# Fitting a nanobody to uroporphyrin-III C-methyltransferase

Target, from Parvarchaeum (possibly one domain): MIEIARVYNHKHDDFSILVDRVWPRGLKKQDVMADLWARDIAPSNQLRKWFSHDETKWKEFRTRYIKELSSKENLSRLKEIKELEKKHVKITLLFGAKNEKYNQAVVLKSVLDKMK

Starting nanobody: QVQLQESGGGLVQAGGSLRLSCAASGRTFDIYSMGWFRQAPGKEREFVATINFELDRTYYTDSVKGRFTISRDNAKNTVYLQMNSLKPDDTAVYYCAASLSNSLLPWKPSAYDYWGQGTQVTVSS

Here is the predicted structure of the unmutated complex.
Amino acid sequence: MIEIARVYNHKHDDFSILVDRVWPRGLKKQDVMADLWARDIAPSNQLRKWFSHDETKWKEFRTRYIKELSSKENLSRLKEIKELEKKHVKITLLFGAKNEKYNQAVVLKSVLDKMK
Amino acid sequence: QVQLQESGGGLVQAGGSLRLSCAASGRTFDIYSMGWFRQAPGKEREFVATINFELDRTYYTDSVKGRFTISRDNAKNTVYLQMNSLKPDDTAVYYCAASLSNSLLPWKPSAYDYWGQGTQVTVSS
């Protein structure tokens, strides 16, 4: 099972993976209890800066991010996350964004849930 | 390119301790994680321990938990394996490994790009 949560609200009861490309503002690394930081699967810097959490850009962001996830490198990273899901009862993808509906973790979860 | 050099192996009686060191040189600022694997005669190389440089998170194979500690010197690109309460079953060649990539499966040998030449650890009964 894959869930998503804000890194600022997360309790450390499950295997957790931070999926931000840039470190969450205001958090020290010793204070974030993520088990892994998968920054390379996060949206590219260009896509992240273009989107800037602008809800009006959500549909286009989702399309562009799914395209980025189709690269050979990202497909390999997605398969690694699926292998971790098989090993653990629950995996939580952590994100920093304030908008819990329109962020990269939502897209990642939707893609991972469709993979076998 | 990265070069890895292990040291600290040797002969020790069961119940004893050893500290292995692995010094990395070359393009070391690109190292994402370092770890230890071991190989006994006639067996496949097995995962022992790894440390992630970004979060300083450590992972251990079950048979060494509570006995072995992996650590690193932030300034020297060196990782250590402190091995306590050694058993004859710990006898193996210990290899240091380094990864330049953000692999999410750090217990797999395929996650690592560079390997040392190994150091022998022999635990006598």
């Amino acid at each position: 099972m894959i869930e998503i949560a804000r890194v600022y609200n997360h309790k450390h009861d499950d295997f957790s993976i931070l999926v931000d490309r840039v470190w969450p503002r205001g958090l020290k690394k010793q204070d974030v209890m993520a088990d892994l930081w998968a920054r390379d699967i996060a949206p590219s810097n260009q896509l992240r800066k273009w989107f800037s959490h602008d809800e009006t850009k959500w549909k286009e962001f989702r399309t562009r991010y799914i395209k980025e996830l189709s690269s050979k490198e990202n497909l390999s990273r997605l398969k690694e996350i699926k292998e971790l899901e098989k090993k653990h009862v629950k995996i939580t993808l952590l994100f920093g964004a304030k908008n819990e509906k329109y962020n990269q973790a939502v897209v990642l979860k939707s893609v991972l849930d469709k993979m076998k | 390119q990265v070069q890895l050099q292990e040291s600290g192996g040797g002969l020790v009686q069961a119940g004893g301790s050893l500290r292995l060191s692995c010094a990395a040189s070359g393009r070391t600022f690109d190292i994402y994680s370092m770890g230890w694997f071991r190989q006994a005669p006639g067996k496949e190389r097995e995962f022992v321990a790894t440390i992630n440089f970004e979060l300083d998170r450590t992972y251990y194979t079950d048979s060494v938990k509570g006995r072995f500690t992996i650590s690193r010197d932030n300034a020297k690109n060196t990782v250590y394996l402190q091995m306590n309460s050694l058993k004859p079953d710990d006898t193996a060649v210990y290899y240091c490994a380094a990864s330049l990539s953000n692999s999410l499966l750090p217990w797999k040998p395929s996650a690592y790009d560079y390997w040392g030449q190994g150091t022998q650890v022999t635990v006598s009964s």

The site spans target loop residues, including W23 and A34 to A38, and helical residues, including K29, R39 and a face running from R77 to K87. The binder's CDR2 lies mainly along the loop, while CDR3 reaches the helical face. Numbering is sequential along each chain, not an antibody scheme.

All structures and binding outcomes here are computed, and none is measured. Each variant is made from the best design so far, the incumbent, and compared with it.

## 1. N102M

Problem: In CDR3, N102 hydrogen-bonds to the backbone of target W37. Does N102M leave predicted binding better or worse?

Solution: Far worse. The variant finds no reliable pose. Methionine cannot supply the amide's hydrogen bond and may be too long here.

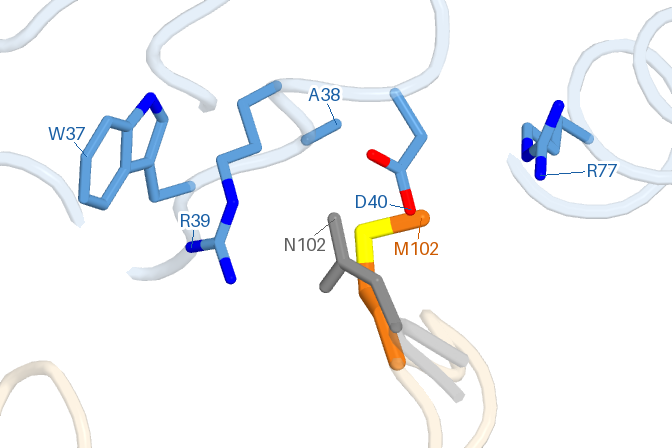
N102M near target W37, D40 and R77, with the old side chain gray, the new one orange and the target blue. Each close-up shows one of several predicted models, with close polar atoms joined by dashes; a bond that most other predictions lack is treated as absent in the text.

## 2. D113S

Problem: D113, in CDR3, makes no lasting target contact. Is D113S predicted to help or harm binding?

Solution: Neither, really. Serine also stays clear, which probably explains the tie, although binder W107 loses touch with target K87. The incumbent stays.

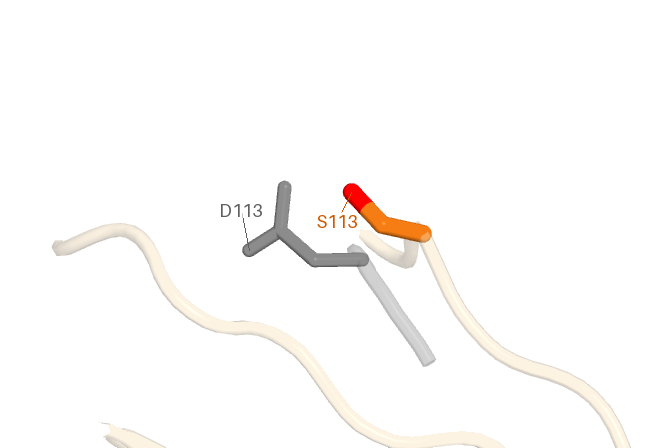
D113S, with no target residue close enough to draw.

## 3. E54D and P106F

Problem: In CDR2, E54 rests on target W37 and forms a salt bridge with R39. In CDR3, P106 has no stable contact. Does the E54D, P106F variant outperform the incumbent in predicted binding?

Solution: Yes, and both replacements carry forward. D54 keeps W37 and gives up the salt bridge, while a backbone hydrogen bond forms with target K29. F106 meets target L36, plausibly covering more hydrophobic surface. Neither replacement can take sole credit.

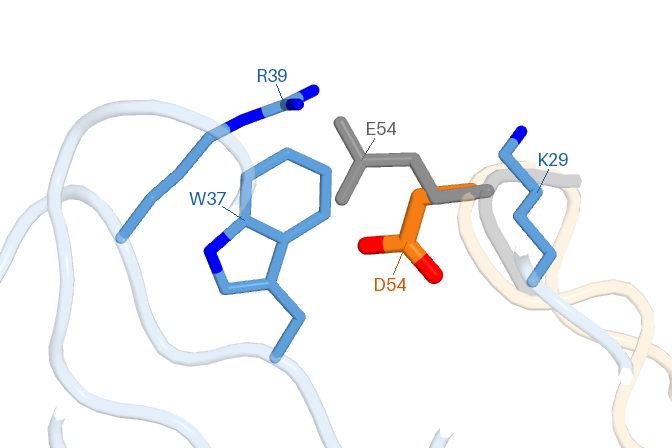
E54D beside target K29, W37 and R39.

## 4. L55S

Problem: L55, in CDR2, nestles among target W23, A34, L36 and W37. Going by the prediction, would I regret ordering L55S?

Solution: Probably; modelled binding falls sharply. Serine retains only W37 and seems too small and polar for this hydrophobic patch.

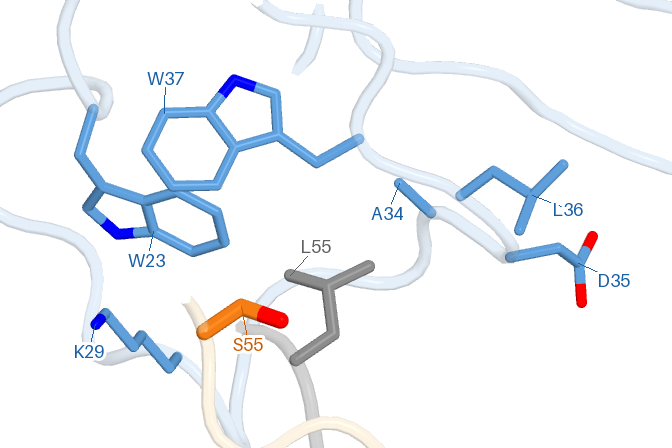
L55S among target W23, A34, L36 and W37.

## 5. D54F and R57I

Problem: D54 touches target K29 and W37, and R57, also in CDR2, hydrogen-bonds to the backbone of target A34. Do D54F and R57I leave predicted binding unchanged?

Solution: No, it drops steeply. F54 lies against target W37 and R39, and I57 against K29, while binder L55 loses A34 and L36. The new packing apparently cannot replace the old arrangement, but either replacement could be responsible.

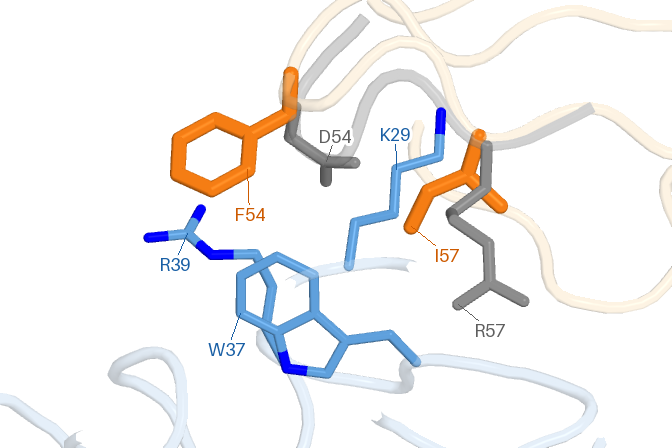
D54F and R57I near target K29, W37 and R39, with the old binder overlaid on the new pose.

## 6. N52L and D54E

Problem: N52, in CDR2, grazes target D35 and L36, while D54 contacts K29 and W37. Do N52L and D54E make predicted binding better or worse?

Solution: Neither; it looks about equal, so the incumbent stays. L52 remains peripheral, and E54 exchanges the K29 bond for a salt bridge with target R39. Gains and losses may cancel.

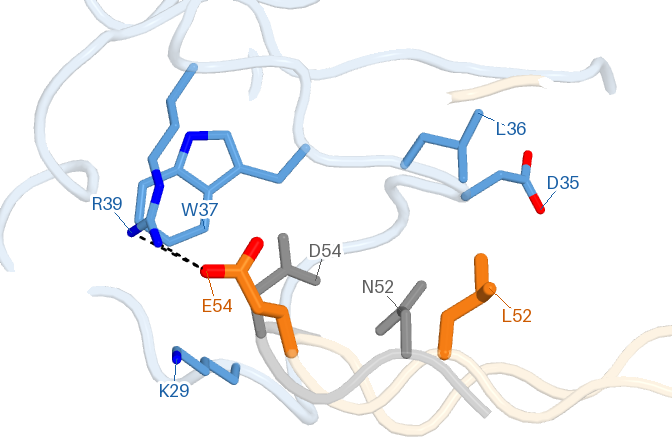
N52L and D54E near target K29, D35, L36, W37 and R39.

## 7. N52I and R57D

Problem: N52 skims target D35 and L36, and R57 bonds to the A34 backbone. Are N52I and R57D expected to help or harm binding?

Solution: They harm it greatly, leaving no dependable pose. Aspartate lacks arginine's hydrogen-bond donors and may repel target D35, though isoleucine could contribute too.

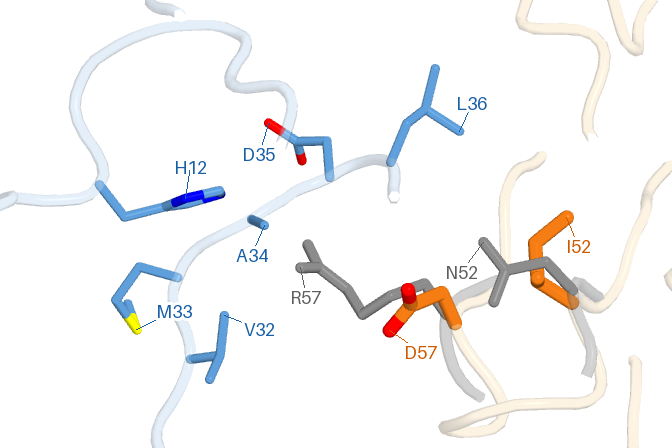
N52I and R57D overlaid on the earlier pose, near target V32, A34, D35 and L36.

## 8. W107Y

Problem: W107, in CDR3, leans on target L84 and K87. Does W107Y outperform the incumbent in modelled binding?

Solution: Yes, and it becomes the incumbent. Tyrosine keeps both contacts, binder L105 regains target L84, and binder D54 pairs with target R39. The smaller ring may let its neighbours settle better.

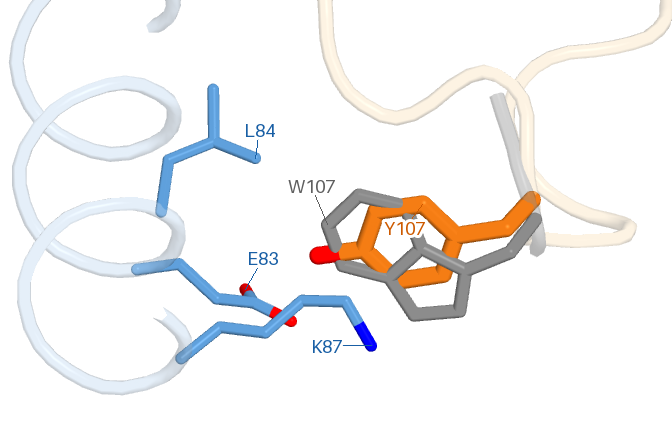
W107Y beside target E83, L84 and K87.

## 9. Y59T

Problem: Y59, in CDR2, hydrogen-bonds to the backbone of target D35 and touches L36. Would the prediction make me regret ordering Y59T?

Solution: Not really; computed binding is about the same, and Y59 stays. Threonine makes no lasting contact, but binder N52 now bonds to the D35 backbone, perhaps compensating.

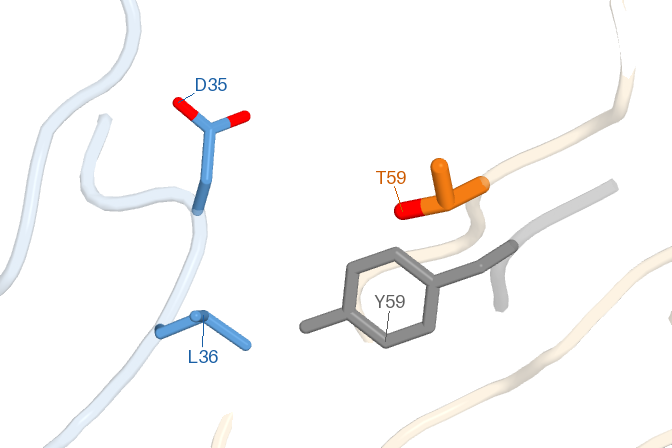
Y59T beside target D35 and L36.

## 10. N102W

Problem: N102 hydrogen-bonds to the backbone of target W37 and has a backbone hydrogen bond with R77. Does N102W leave predicted binding unchanged?

Solution: No, it falls heavily, and no convincing pose emerges. Together with the methionine result, this suggests little room for bulk.

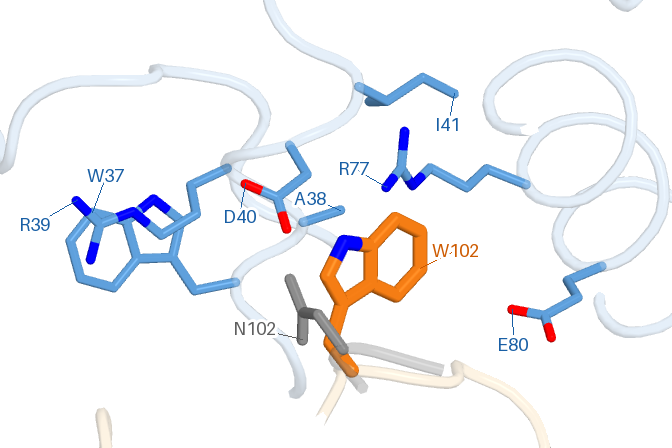
N102W among target W37, D40, R77 and E80.

## 11. R57T

Problem: R57 hydrogen-bonds to the backbone at target V32 and A34. Is predicted binding better or worse with R57T?

Solution: Much worse. Threonine only brushes target K29, and binder N102 and L104 lose contacts too. Arginine's long reach to backbone carbonyls probably anchors the wider interface.

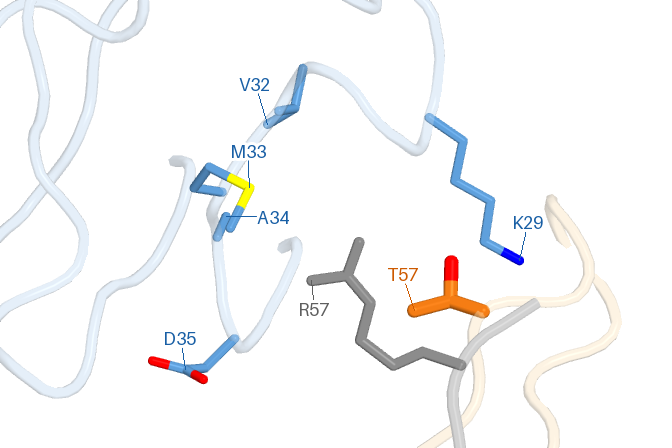
R57T near target K29, V32 and A34.

## 12. L104E

Problem: L104, in CDR3, sits among target L36, A38, R77, E80, I81 and L84, with a backbone hydrogen bond to E80. Does L104E help or harm modelled binding?

Solution: It harms it severely, and the pose becomes uncertain. Burying a negative charge in a largely hydrophobic pocket beside target E80 is probably costly.

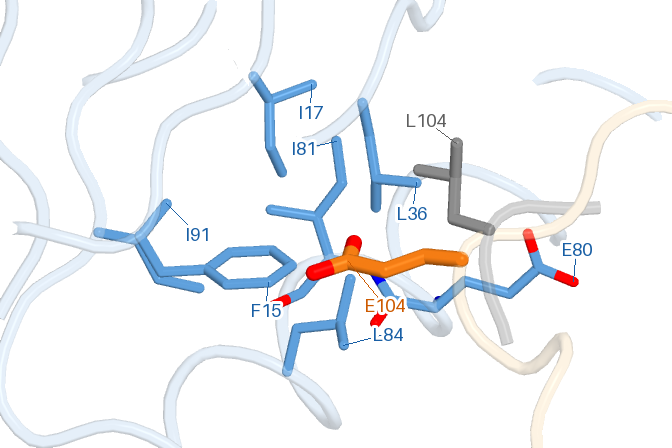
L104E overlaid on the earlier pose, among target L36, E80, I81 and L84.

## 13. L55R

Problem: L55 rests against target W23, L36 and W37. Does L55R outperform the incumbent in predicted binding?

Solution: No, it underperforms by a wide margin. Arginine keeps both tryptophans but loses L36, and a backbone hydrogen bond with target K29 shifts from binder D54 to R55. As with serine, a polar side chain seems ill-suited here.

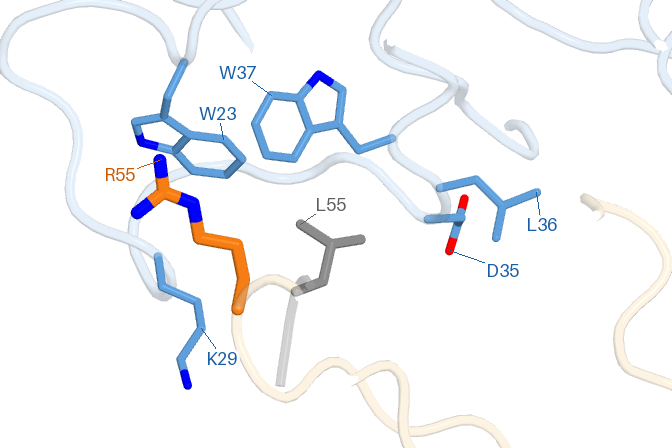
L55R among target W23, K29, L36 and W37.

## 14. Y59Q

Problem: Y59 bonds to the backbone of target D35 and lies against L36. Judging by the prediction, is Y59Q an order I'd regret?

Solution: No, computed binding improves, and this is the new incumbent. Glutamine hydrogen-bonds to D35, binder N52 bonds to the D35 backbone, and binder D56 meets target K29. Glutamine may make room as threonine does while still reaching the target.

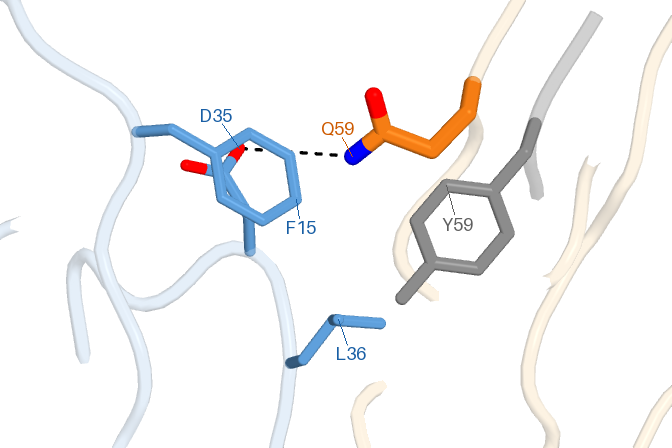
Y59Q near target F15, D35 and L36.

## 15. N102A

Problem: N102 now has just its backbone hydrogen bond with target R77. Does N102A leave predicted binding unchanged?

Solution: Yes, roughly, and N102 stays. Alanine only grazes target D40 and E80. The amide appears dispensable in this incumbent, which points to size as the trouble with methionine and tryptophan.

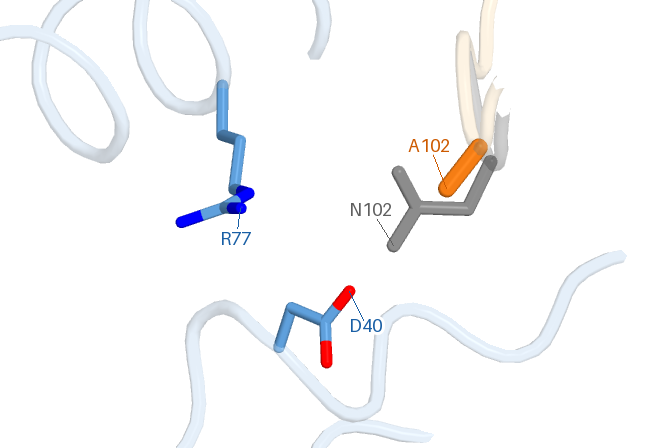
N102A near target D40 and R77.

## 16. R57I

Problem: R57 bonds to the backbone at target V32 and A34 and lies along D35. Does R57I alone leave modelled binding better or worse?

Solution: Far worse. Isoleucine makes only glancing contact with target A34, D35 and W37, and binder L55 loses A34 and L36. Arginine's hydrogen bonds likely help seat that leucine.

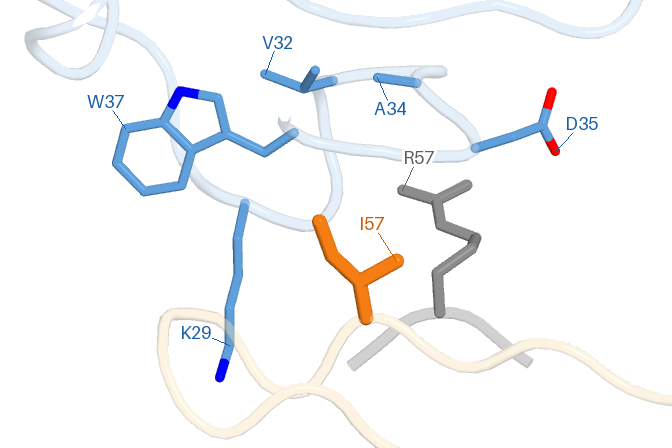
R57I near target V32, A34, D35 and W37.

## 17. D54E

Problem: D54 has a backbone hydrogen bond with target K29 and rests on W37. Is D54E alone predicted to help or harm binding?

Solution: It harms it. Glutamate keeps both contacts and adds a salt bridge with target R39, but binder N52 loses its bond to target D35 and binder L55 loses A34. The longer side chain may displace CDR2, although the earlier tie alongside N52L suggests that context matters.

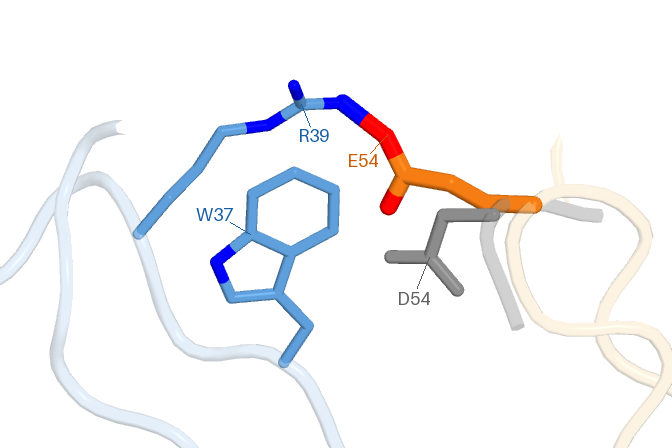
D54E beside target W37 and R39.

## 18. S103D and F106H

Problem: In CDR3, S103 hydrogen-bonds to target E80, and F106 covers target F15 and L36. Does the S103D, F106H variant outperform the incumbent in predicted binding?

Solution: No, it falls far short, with no trustworthy pose. Aspartate may repel E80, and histidine may be too polar for the hydrophobic patch. Their effects cannot be separated.

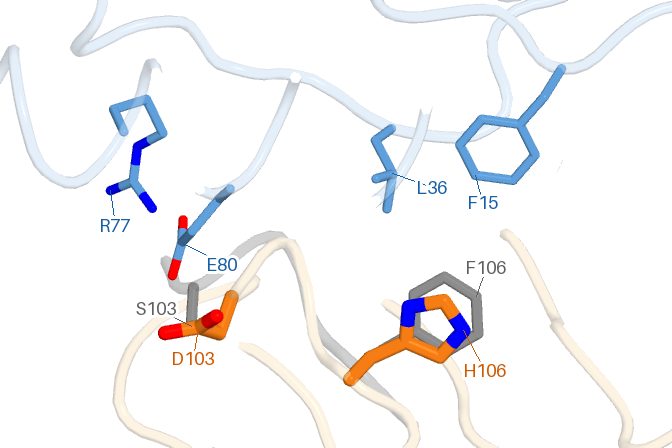
S103D and F106H overlaid on the earlier pose, near target F15, L36, R77 and E80.

## The resulting design

The best design overall is variant 14: QVQLQESGGGLVQAGGSLRLSCAASGRTFDIYSMGWFRQAPGKEREFVATINFDLDRTQYTDSVKGRFTISRDNAKNTVYLQMNSLKPDDTAVYYCAASLSNSLLFYKPSAYDYWGQGTQVTVSS

It carries E54D, Y59Q, P106F and W107Y. Its predicted binding is far better than that of the starting nanobody, and its interface is modelled with confidence.

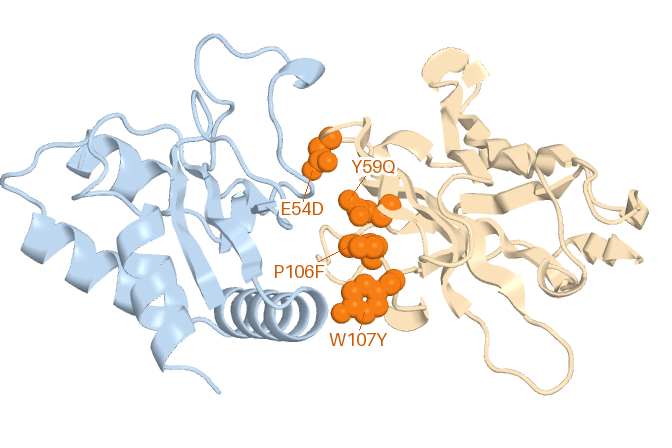
The final complex, with the target pale blue, the binder pale orange and the changed side chains as orange spheres.

## What this target wants

The predictions favor hydrophobic anchors supported by hydrogen bonds. Binder L55 covers the patch around target W23, L36 and W37, and binder L104 fills the pocket between target L36, I81 and L84. Binder R57 holds the target backbone at V32 and A34, and every variant without it fares far worse.

Around these, the predictions favor a short aspartate at binder position 54, a glutamine at 59 to reach target D35, and tyrosine over tryptophan at 107, beside target E83 and K87. Serine at 103 and phenylalanine at 106 look worth keeping, though neither is changed alone. Position 102 tolerates asparagine or alanine.

They argue against bulk at 102, polar or charged replacements for the anchoring leucines, and shorter side chains at 57. An extra salt bridge with target R39 does not by itself promise better predicted binding.